Shaping a nanobody against a phage terminase small subunit

The target, the small subunit of a phage terminase or possibly one domain of it, has this sequence: MSNRAPRHLSIDARKIWREIIDEYEIDDPAGLKILRVALEAYDRAQAARETIDRDGMAILDKFGQVKPHPLLAAERDNRAAFLAGLKALNLDLEPLRDRGR

The binder, a nanobody, starts from this sequence: QVQLVESGGGLVQAGDSLRLSCAASGRIFDRLVIGWFRQAPGKERERVASIVTIIDNPDYADSVKGRFTISRDNAKRTLYLQMNTLKPEDTAVYYCAAPKKRGSYYWGQGTQVTVSS

Predicted complex (target, then binder):
């Protein structure tokens, strides 16, 4: 499996991919797959955020009723998936390791 | 040759505010996650606040939610911790930290915060 940034990622996500690969020395197939999935979620969350920024937090439905923007849930879920990917790669801040060993 | 340098600690009264700074050298400021830990005498070091930098996503320990705010100044490459409504139980050495590799961290030297009654 190549450690090059997948071509379907956004320009921003491909830059992040290269930085993460270089800085954290990820070269195992499982780690690369976790990173790919995390950055796909990053792209979806960013695209949802951009659309919400243009449309506003609430929209009118087909009956003229004010409803929350449907992409709010997509942004939330994809942001959570991105954060879960960082955790799975041990790239988040956690309490001190092996305390009490 | 410290790569993270904390400052802004001191002695304050309960109810006061204090802002800590962490100057991050080189590429440490650009890490995916950066944040603050603290260690009180006789206690284990605990995470206080962190931020996932590329999405500007802060997270806080329950004990400081609503009182502390993490932020960054990208031009100055500096991480901040604004501590409001300080309590004696906030007394600790405060450290900034960033992931170094998977499962290891850069640490600063720490700055002492003492909150008297």
């Amino acid at each position: 499996m190549s450690n090059r940034a997948p071509r379907h990622l956004s320009i921003d996500a491909r830059k992040i991919w290269r930085e993460i690969i270089d800085e954290y020395e990820i070269d195992d197939p499982a780690g690369l797959k976790i990173l790919r999935v995390a950055l796909e979620a990053y792209d979806r969350a960013q695209a949802a955020r951009e659309t919400i920024d243009r449309d506003g937090m609430a929209i009118l439905d087909k009956f003229g009723q004010v409803k929350p923007h449907p992409l709010l849930a997509a942004e939330r879920d994809n942001r959570a998936a991105f954060l879960a990917g960082l955790k799975a790669l041990n790239l988040d801040l956690e309490p001190l390791r092996d305390r009490g060993r | 040759q410290v790569q993270l340098v904390e400052s802004g600690g001191g002695l304050v009264q309960a109810g006061d505010s204090l802002r800590l700074s962490c100057a991050a050298s080189g590429r440490i400021f650009d890490r995916l996650v950066i944040g603050w830990f603290r260690q009180a005498p006789g206690k284990e070091r605990e995470r206080v606040a962190s931020i996932v930098t590329i999405i500007d996503n802060p997270d806080y320990a329950d004990s400081v939610k609503g009182r502390f705010t993490i932020s960054r100044d990208n031009a100055k490459r500096t991480l901040y911790l604004q501590m409001n409504t300080l309590k004696p139980e906030d007394t600790a050495v405060y450290y900034c930290a960033a992931p170094k590799k998977r499962g290891s961290y850069y640490w600063g030297q720490g700055t002492q915060v003492t909150v008297s009654s």

The site combines helical target residues, including Glu23, Tyr24, Phe82, Leu83 and Leu86, with loops bearing Glu25, Asp28 and the stretch from Asn90 to Glu94. The nanobody meets it with its binding loops, CDR1, CDR2 and CDR3, and part of its framework. Residues are numbered sequentially along each chain, not by an antibody scheme.

Every structure and outcome here is computed, with no affinity measurement behind it. Each mutant carries swaps in the nanobody and is compared with the working design, the best so far, which stays unchanged unless a mutant improves on it.

What happens on changing valine 33 to phenylalanine in CDR1? The mutant is a poorer predicted binder. Valine rests against the target's Leu93, while the ring also reaches Leu86, Leu91 and Asp92. The added contact does not explain the decline, though the position may be too tight for a bulky group.

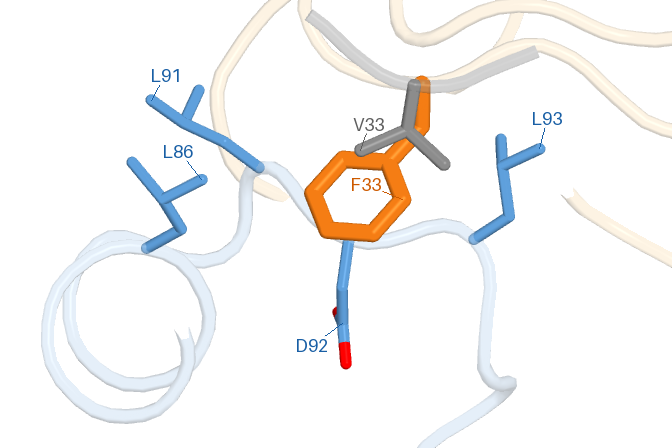
Valine 33 to phenylalanine near target Leu86 and Leu91 to Leu93, with the old side chain gray, the new one orange and target residues blue. Each close-up shows one of several predicted models, with close polar atoms joined by dashes; the description keeps to bonds found in a majority of the models.

How does the design take arginine 102 to histidine with serine 104 to leucine, both in CDR3? The pair is predicted to be neutral. Arginine forms a salt bridge with the target's Asp28, lies against Leu89 and hydrogen-bonds to its backbone; histidine holds none of this. Position 104 stays off the target. A new hydrogen bond from the binder's Arg47 to the backbone of target Leu93 may offset the loss.

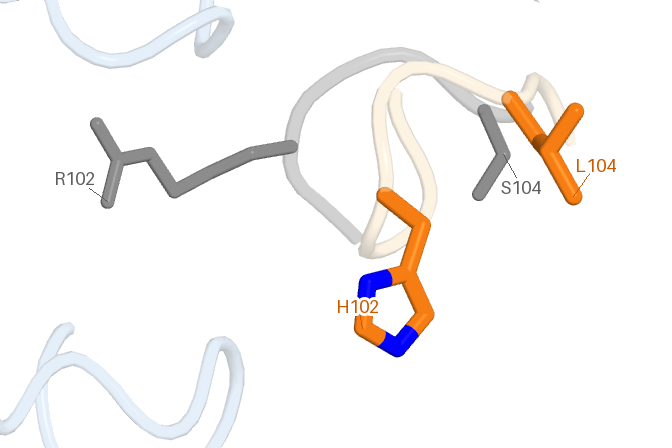
Arginine 102 to histidine and serine 104 to leucine, the old binder overlaid on the new pose, with no target residue near enough to draw.

What about arginine 31 to tyrosine in CDR1, with glycine 103 to leucine in CDR3? Predicted binding stays about level. Tyrosine gives up arginine's salt bridge to target Glu23 and its contact with Tyr24, while leucine settles against Asn90, which glycine only grazes. The binder's Arg102 also lets go of target Leu89. Gains and losses may roughly cancel.

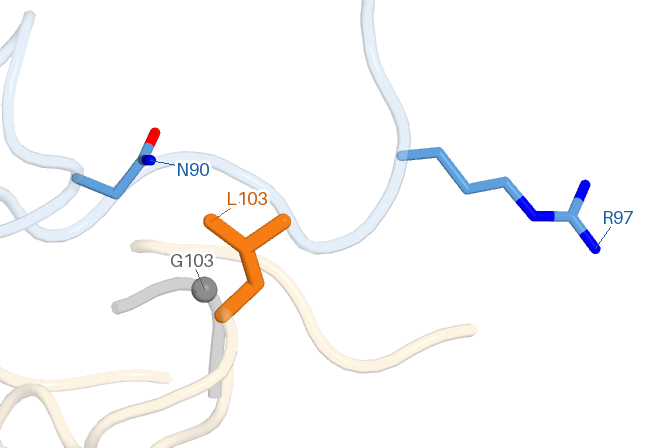
Glycine 103 to leucine beside target Asn90 and Arg97.

Does tyrosine 105 to histidine, in CDR3, make a difference? The swap is predicted to be neutral. Like tyrosine, histidine leans on the target's Leu93 and hydrogen-bonds to the Glu94 backbone, so the smaller ring appears to do the same job.

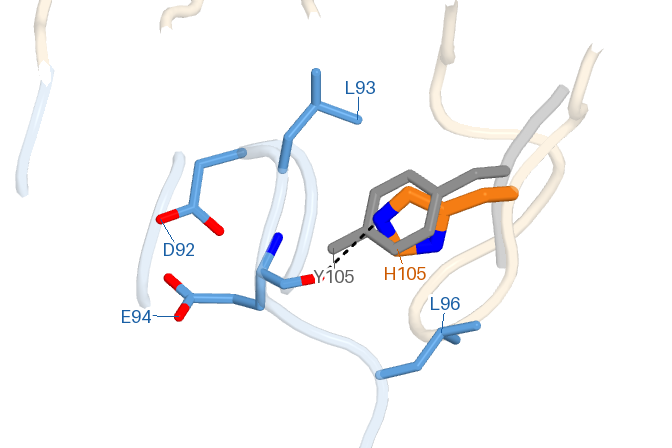
Tyrosine 105 to histidine near target Asp92, Leu93, Glu94 and Leu96.

What follows from isoleucine 55 to proline in CDR2? This is predicted to be strongly deleterious. Isoleucine nestles against the target's Tyr42, Arg79 and Phe82, whereas the mutant cannot be placed reliably. Proline has less reach and constrains the backbone, so it plausibly spoils both the packing and the loop's shape.

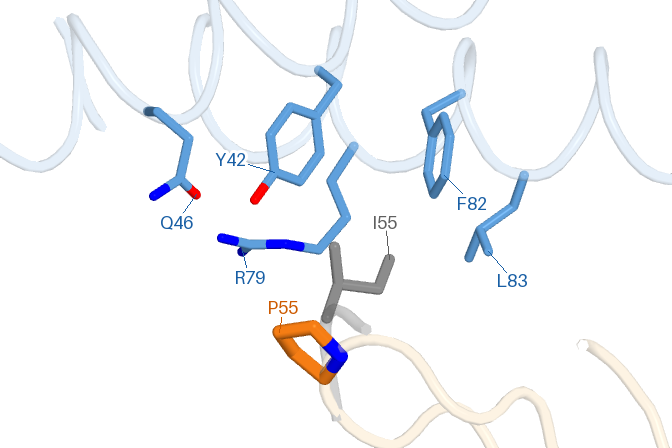
Isoleucine 55 to proline near target Tyr42, Arg79, Phe82 and Leu83.

How does arginine 31 to tryptophan fare alongside valine 52 to methionine in CDR2? The mutant is expected to be a much weaker binder. Its position on the target is uncertain, leaving no clear replacement for arginine's hold on target Glu23 and Tyr24 or valine's on Leu83 and Leu86. Crowding is possible, but neither swap can be singled out.

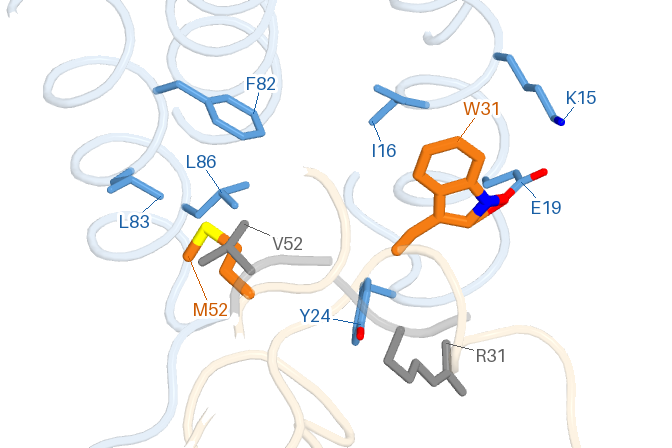
Arginine 31 to tryptophan and valine 52 to methionine near target Glu19, Tyr24, Leu83 and Leu86.

And serine 50 to phenylalanine in CDR2, with serine 104 to asparagine? Together they are predicted to diminish binding sharply, and no dependable complex emerges. Ser50 sits against the target's Leu93, while Ser104 has no lasting partner. A ring crowding Leu93 is a reasonable suspicion, though the pair cannot prove it.

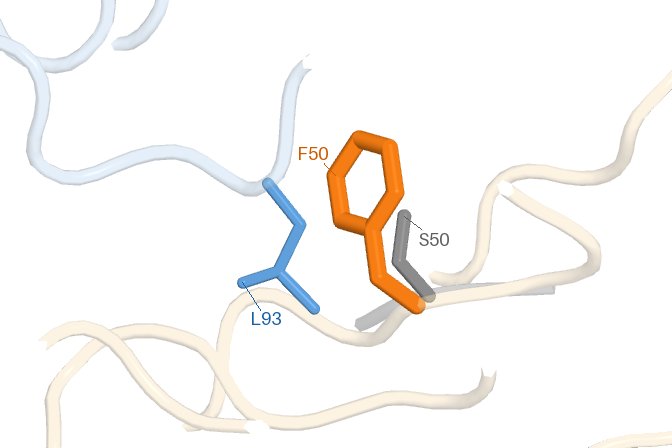
Serine 50 to phenylalanine beside target Leu93.

What does arginine 102 to aspartate do on its own? It is predicted to be deleterious, and the binding arrangement becomes unclear. A negative charge replaces the positive one that pairs with target Asp28. Since the histidine mutant tolerates losing that bridge, repulsion may be the extra cost here.

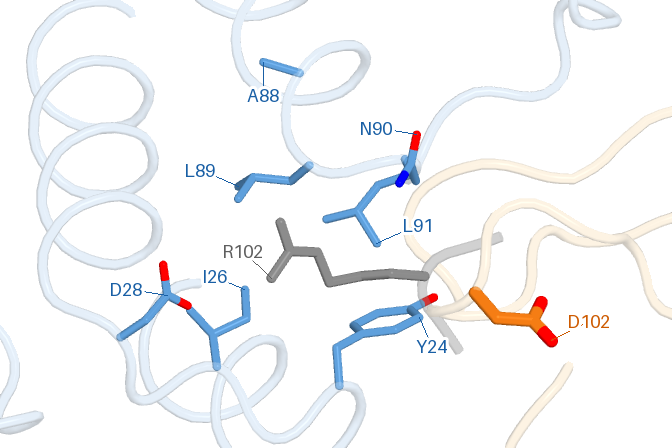
Arginine 102 to aspartate near target Ile26, Asp28 and Leu89.

What comes of glycine 35 to aspartate in CDR1, with valine 52 to threonine? The result is a far poorer predicted binder, with no trustworthy placement. Gly35 just brushes the target's Leu93, and Val52 touches Leu83 and Leu86. Both swaps bring polar groups to oily surfaces, where shedding water would be costly, and either could be responsible.

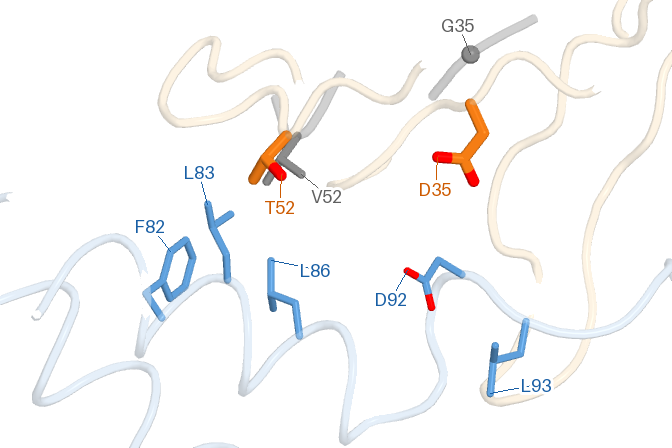
Glycine 35 to aspartate and valine 52 to threonine near target Leu83, Leu86 and Leu93.

How about proline 99 to lysine with glycine 103 to asparagine, both in CDR3? The pair is predicted to boost binding and joins the working design. Proline touches only the target's Leu93; lysine adds Leu91 and hydrogen bonds to the backbone of Asn90 and Asp92. Asparagine, like glycine, merely skims Asn90. Target Glu23 loses its salt bridge to the binder's Arg27 but gains a backbone hydrogen bond from Lys101. The contacts point toward position 99, though the swaps are not separated.

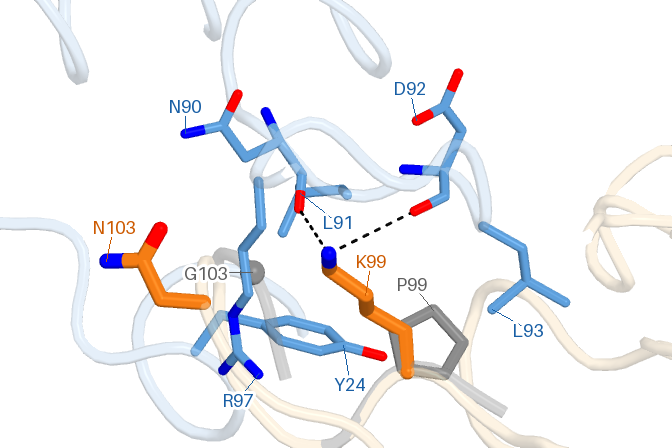
Proline 99 to lysine and glycine 103 to asparagine near target Tyr24 and Asn90 to Leu93.

What is the effect of tyrosine 105 to leucine? It is predicted to be beneficial and is carried forward. Leucine keeps the contact with target Leu93 but drops the hydrogen bond to the Glu94 backbone, which thus seems dispensable. No new contact accounts for the gain; perhaps an aliphatic chain fits Leu93 better than either ring.

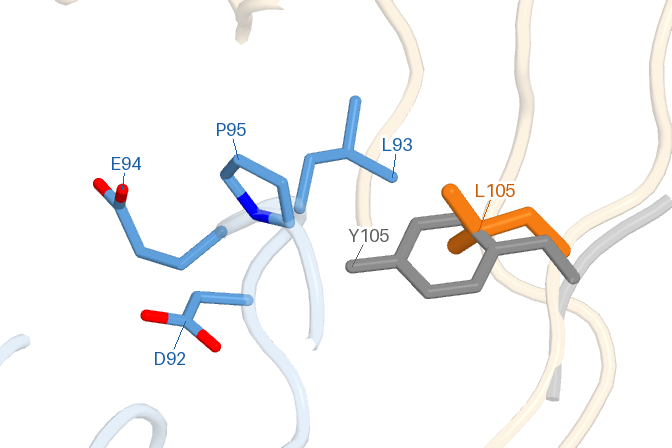
Tyrosine 105 to leucine beside target Asp92 to Pro95.

Where does arginine 102 to isoleucine lead? The mutant is expected to be a weaker binder. Isoleucine keeps a backbone hydrogen bond to target Asn90 and lies against Asn90 and Leu91, but forfeits arginine's links to Ile26, Asp28 and Leu89. The new packing apparently fails to repay that loss, although the neutral histidine mutant shows that arginine is not always essential.

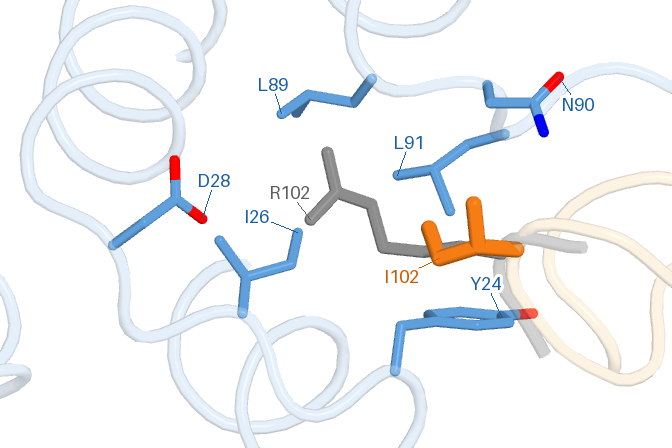
Arginine 102 to isoleucine near target Ile26, Asp28 and Leu89 to Leu91.

What if we change proline 58 to threonine in CDR2 and lysine 99 to leucine? This is a better predicted binder and becomes the working design. Position 58 has no steady contact either way. Leucine retains the packing that lysine by now makes on target Tyr24 and Leu91, without its backbone hydrogen bonds. An uncharged chain may suit that hydrophobic patch, but threonine could also help through the shape of CDR2.

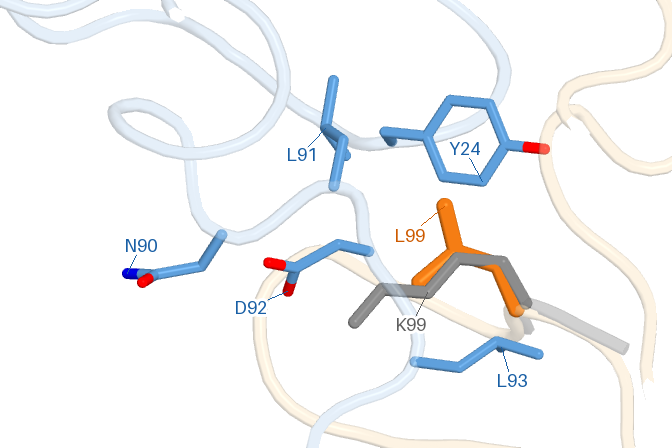
Lysine 99 to leucine near target Tyr24 and Asn90 to Leu93.

How do valine 33 to leucine and asparagine 103 to serine work together? They are predicted to diminish binding. Leucine adds target Asp92 to valine's Leu93 contact, while the binder's Arg47 slips off Leu93. Asn103 now packs against and hydrogen-bonds to target Asn90; serine keeps only a bond between backbones. Either swap may be at fault, though the result echoes phenylalanine at 33.

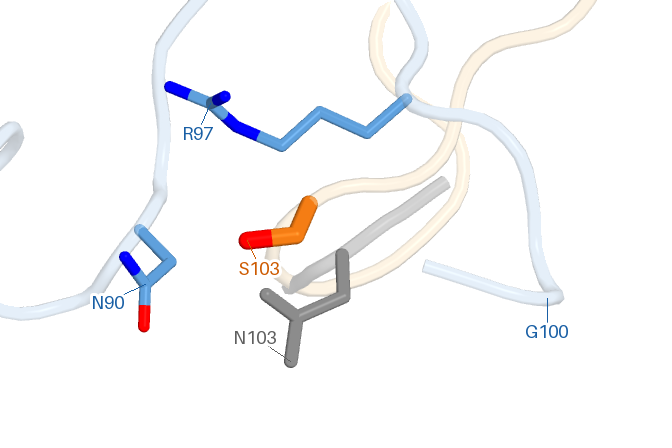
Asparagine 103 to serine near target Asn90, Arg97 and Gly100.

What of alanine 98 to isoleucine in CDR3, with arginine 102 to asparagine? The combination is predicted to be severely deleterious, and how it would dock is unresolved. Alanine lies at the fringe of target Leu93, where isoleucine might not fit, and asparagine lacks the charge to pair with Asp28. Their shares cannot be told apart.

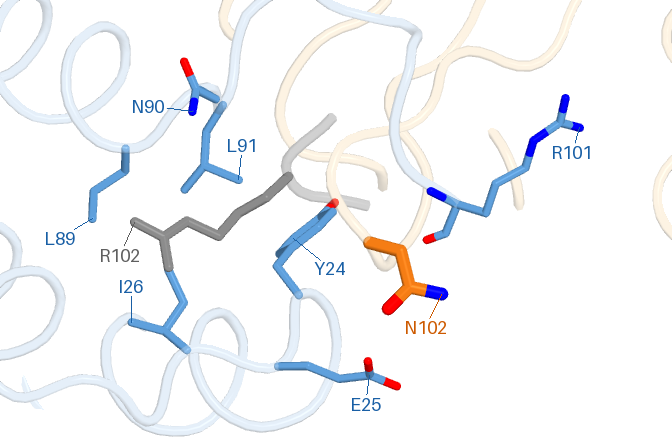
Arginine 102 to asparagine, overlaid on the working design's pose, near target Tyr24 to Ile26 and Leu89 to Leu91.

What happens with leucine 99 to phenylalanine and asparagine 103 to histidine? A far weaker binder is expected, with no credible fit to the target. Rings replace the leucine against target Tyr24 and Leu91 and the asparagine against Asn90. One or both may be too bulky or rigid there.

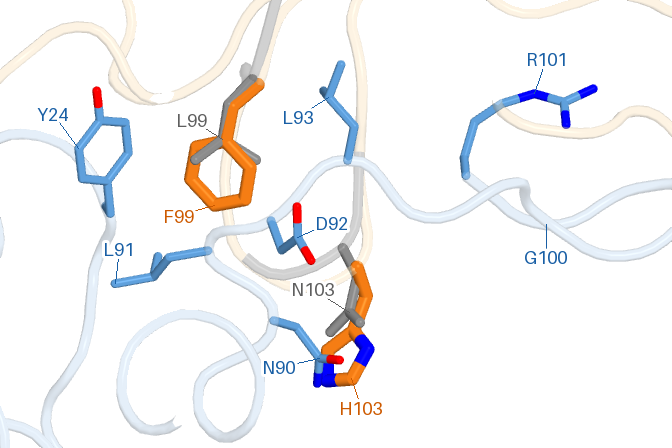
Leucine 99 to phenylalanine and asparagine 103 to histidine near target Tyr24 and Asn90 to Leu93.

The best design overall carries proline 58 to threonine, proline 99 to leucine, glycine 103 to asparagine and tyrosine 105 to leucine. It is a far better predicted binder than the start, and its interface is modelled with confidence.

Its sequence is: QVQLVESGGGLVQAGDSLRLSCAASGRIFDRLVIGWFRQAPGKERERVASIVTIIDNTDYADSVKGRFTISRDNAKRTLYLQMNTLKPEDTAVYYCAALKKRNSLYWGQGTQVTVSS

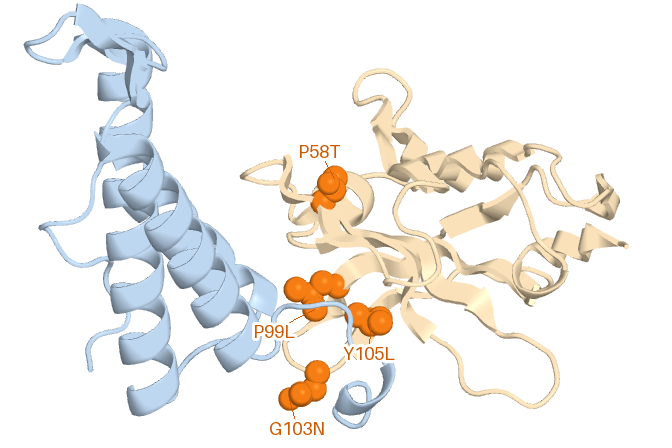
The whole final complex, with the target pale blue, the binder pale orange and side chains that differ from the start as orange spheres.

For this target, the predictions favor hydrophobic side chains of modest size at the center. The binder's Val33, Phe37, Arg47, Ser50 and Leu105 surround target Leu93, while its Leu32 and Leu99 cover Tyr24 and Leu91. In CDR2, Val52, Ile54 and Ile55 lie on the helical patch around target Phe82 and Leu83. At the rim, the favored design offers positive charges, with Arg31, Lys101 and Arg102 facing target Glu23, Glu25 and Asp28, and a polar Asn103 for target Asn90.

The predictions argue against proline at binder position 55, aspartate or isoleucine at 102, and a large ring at 33. More tentatively, since the evidence comes from paired swaps, they discourage extra bulk at 50 and 98, an aromatic residue at 99, a charge at 35 and replacing Val52. Throughout, a close fit appears to matter more than simply adding contacts.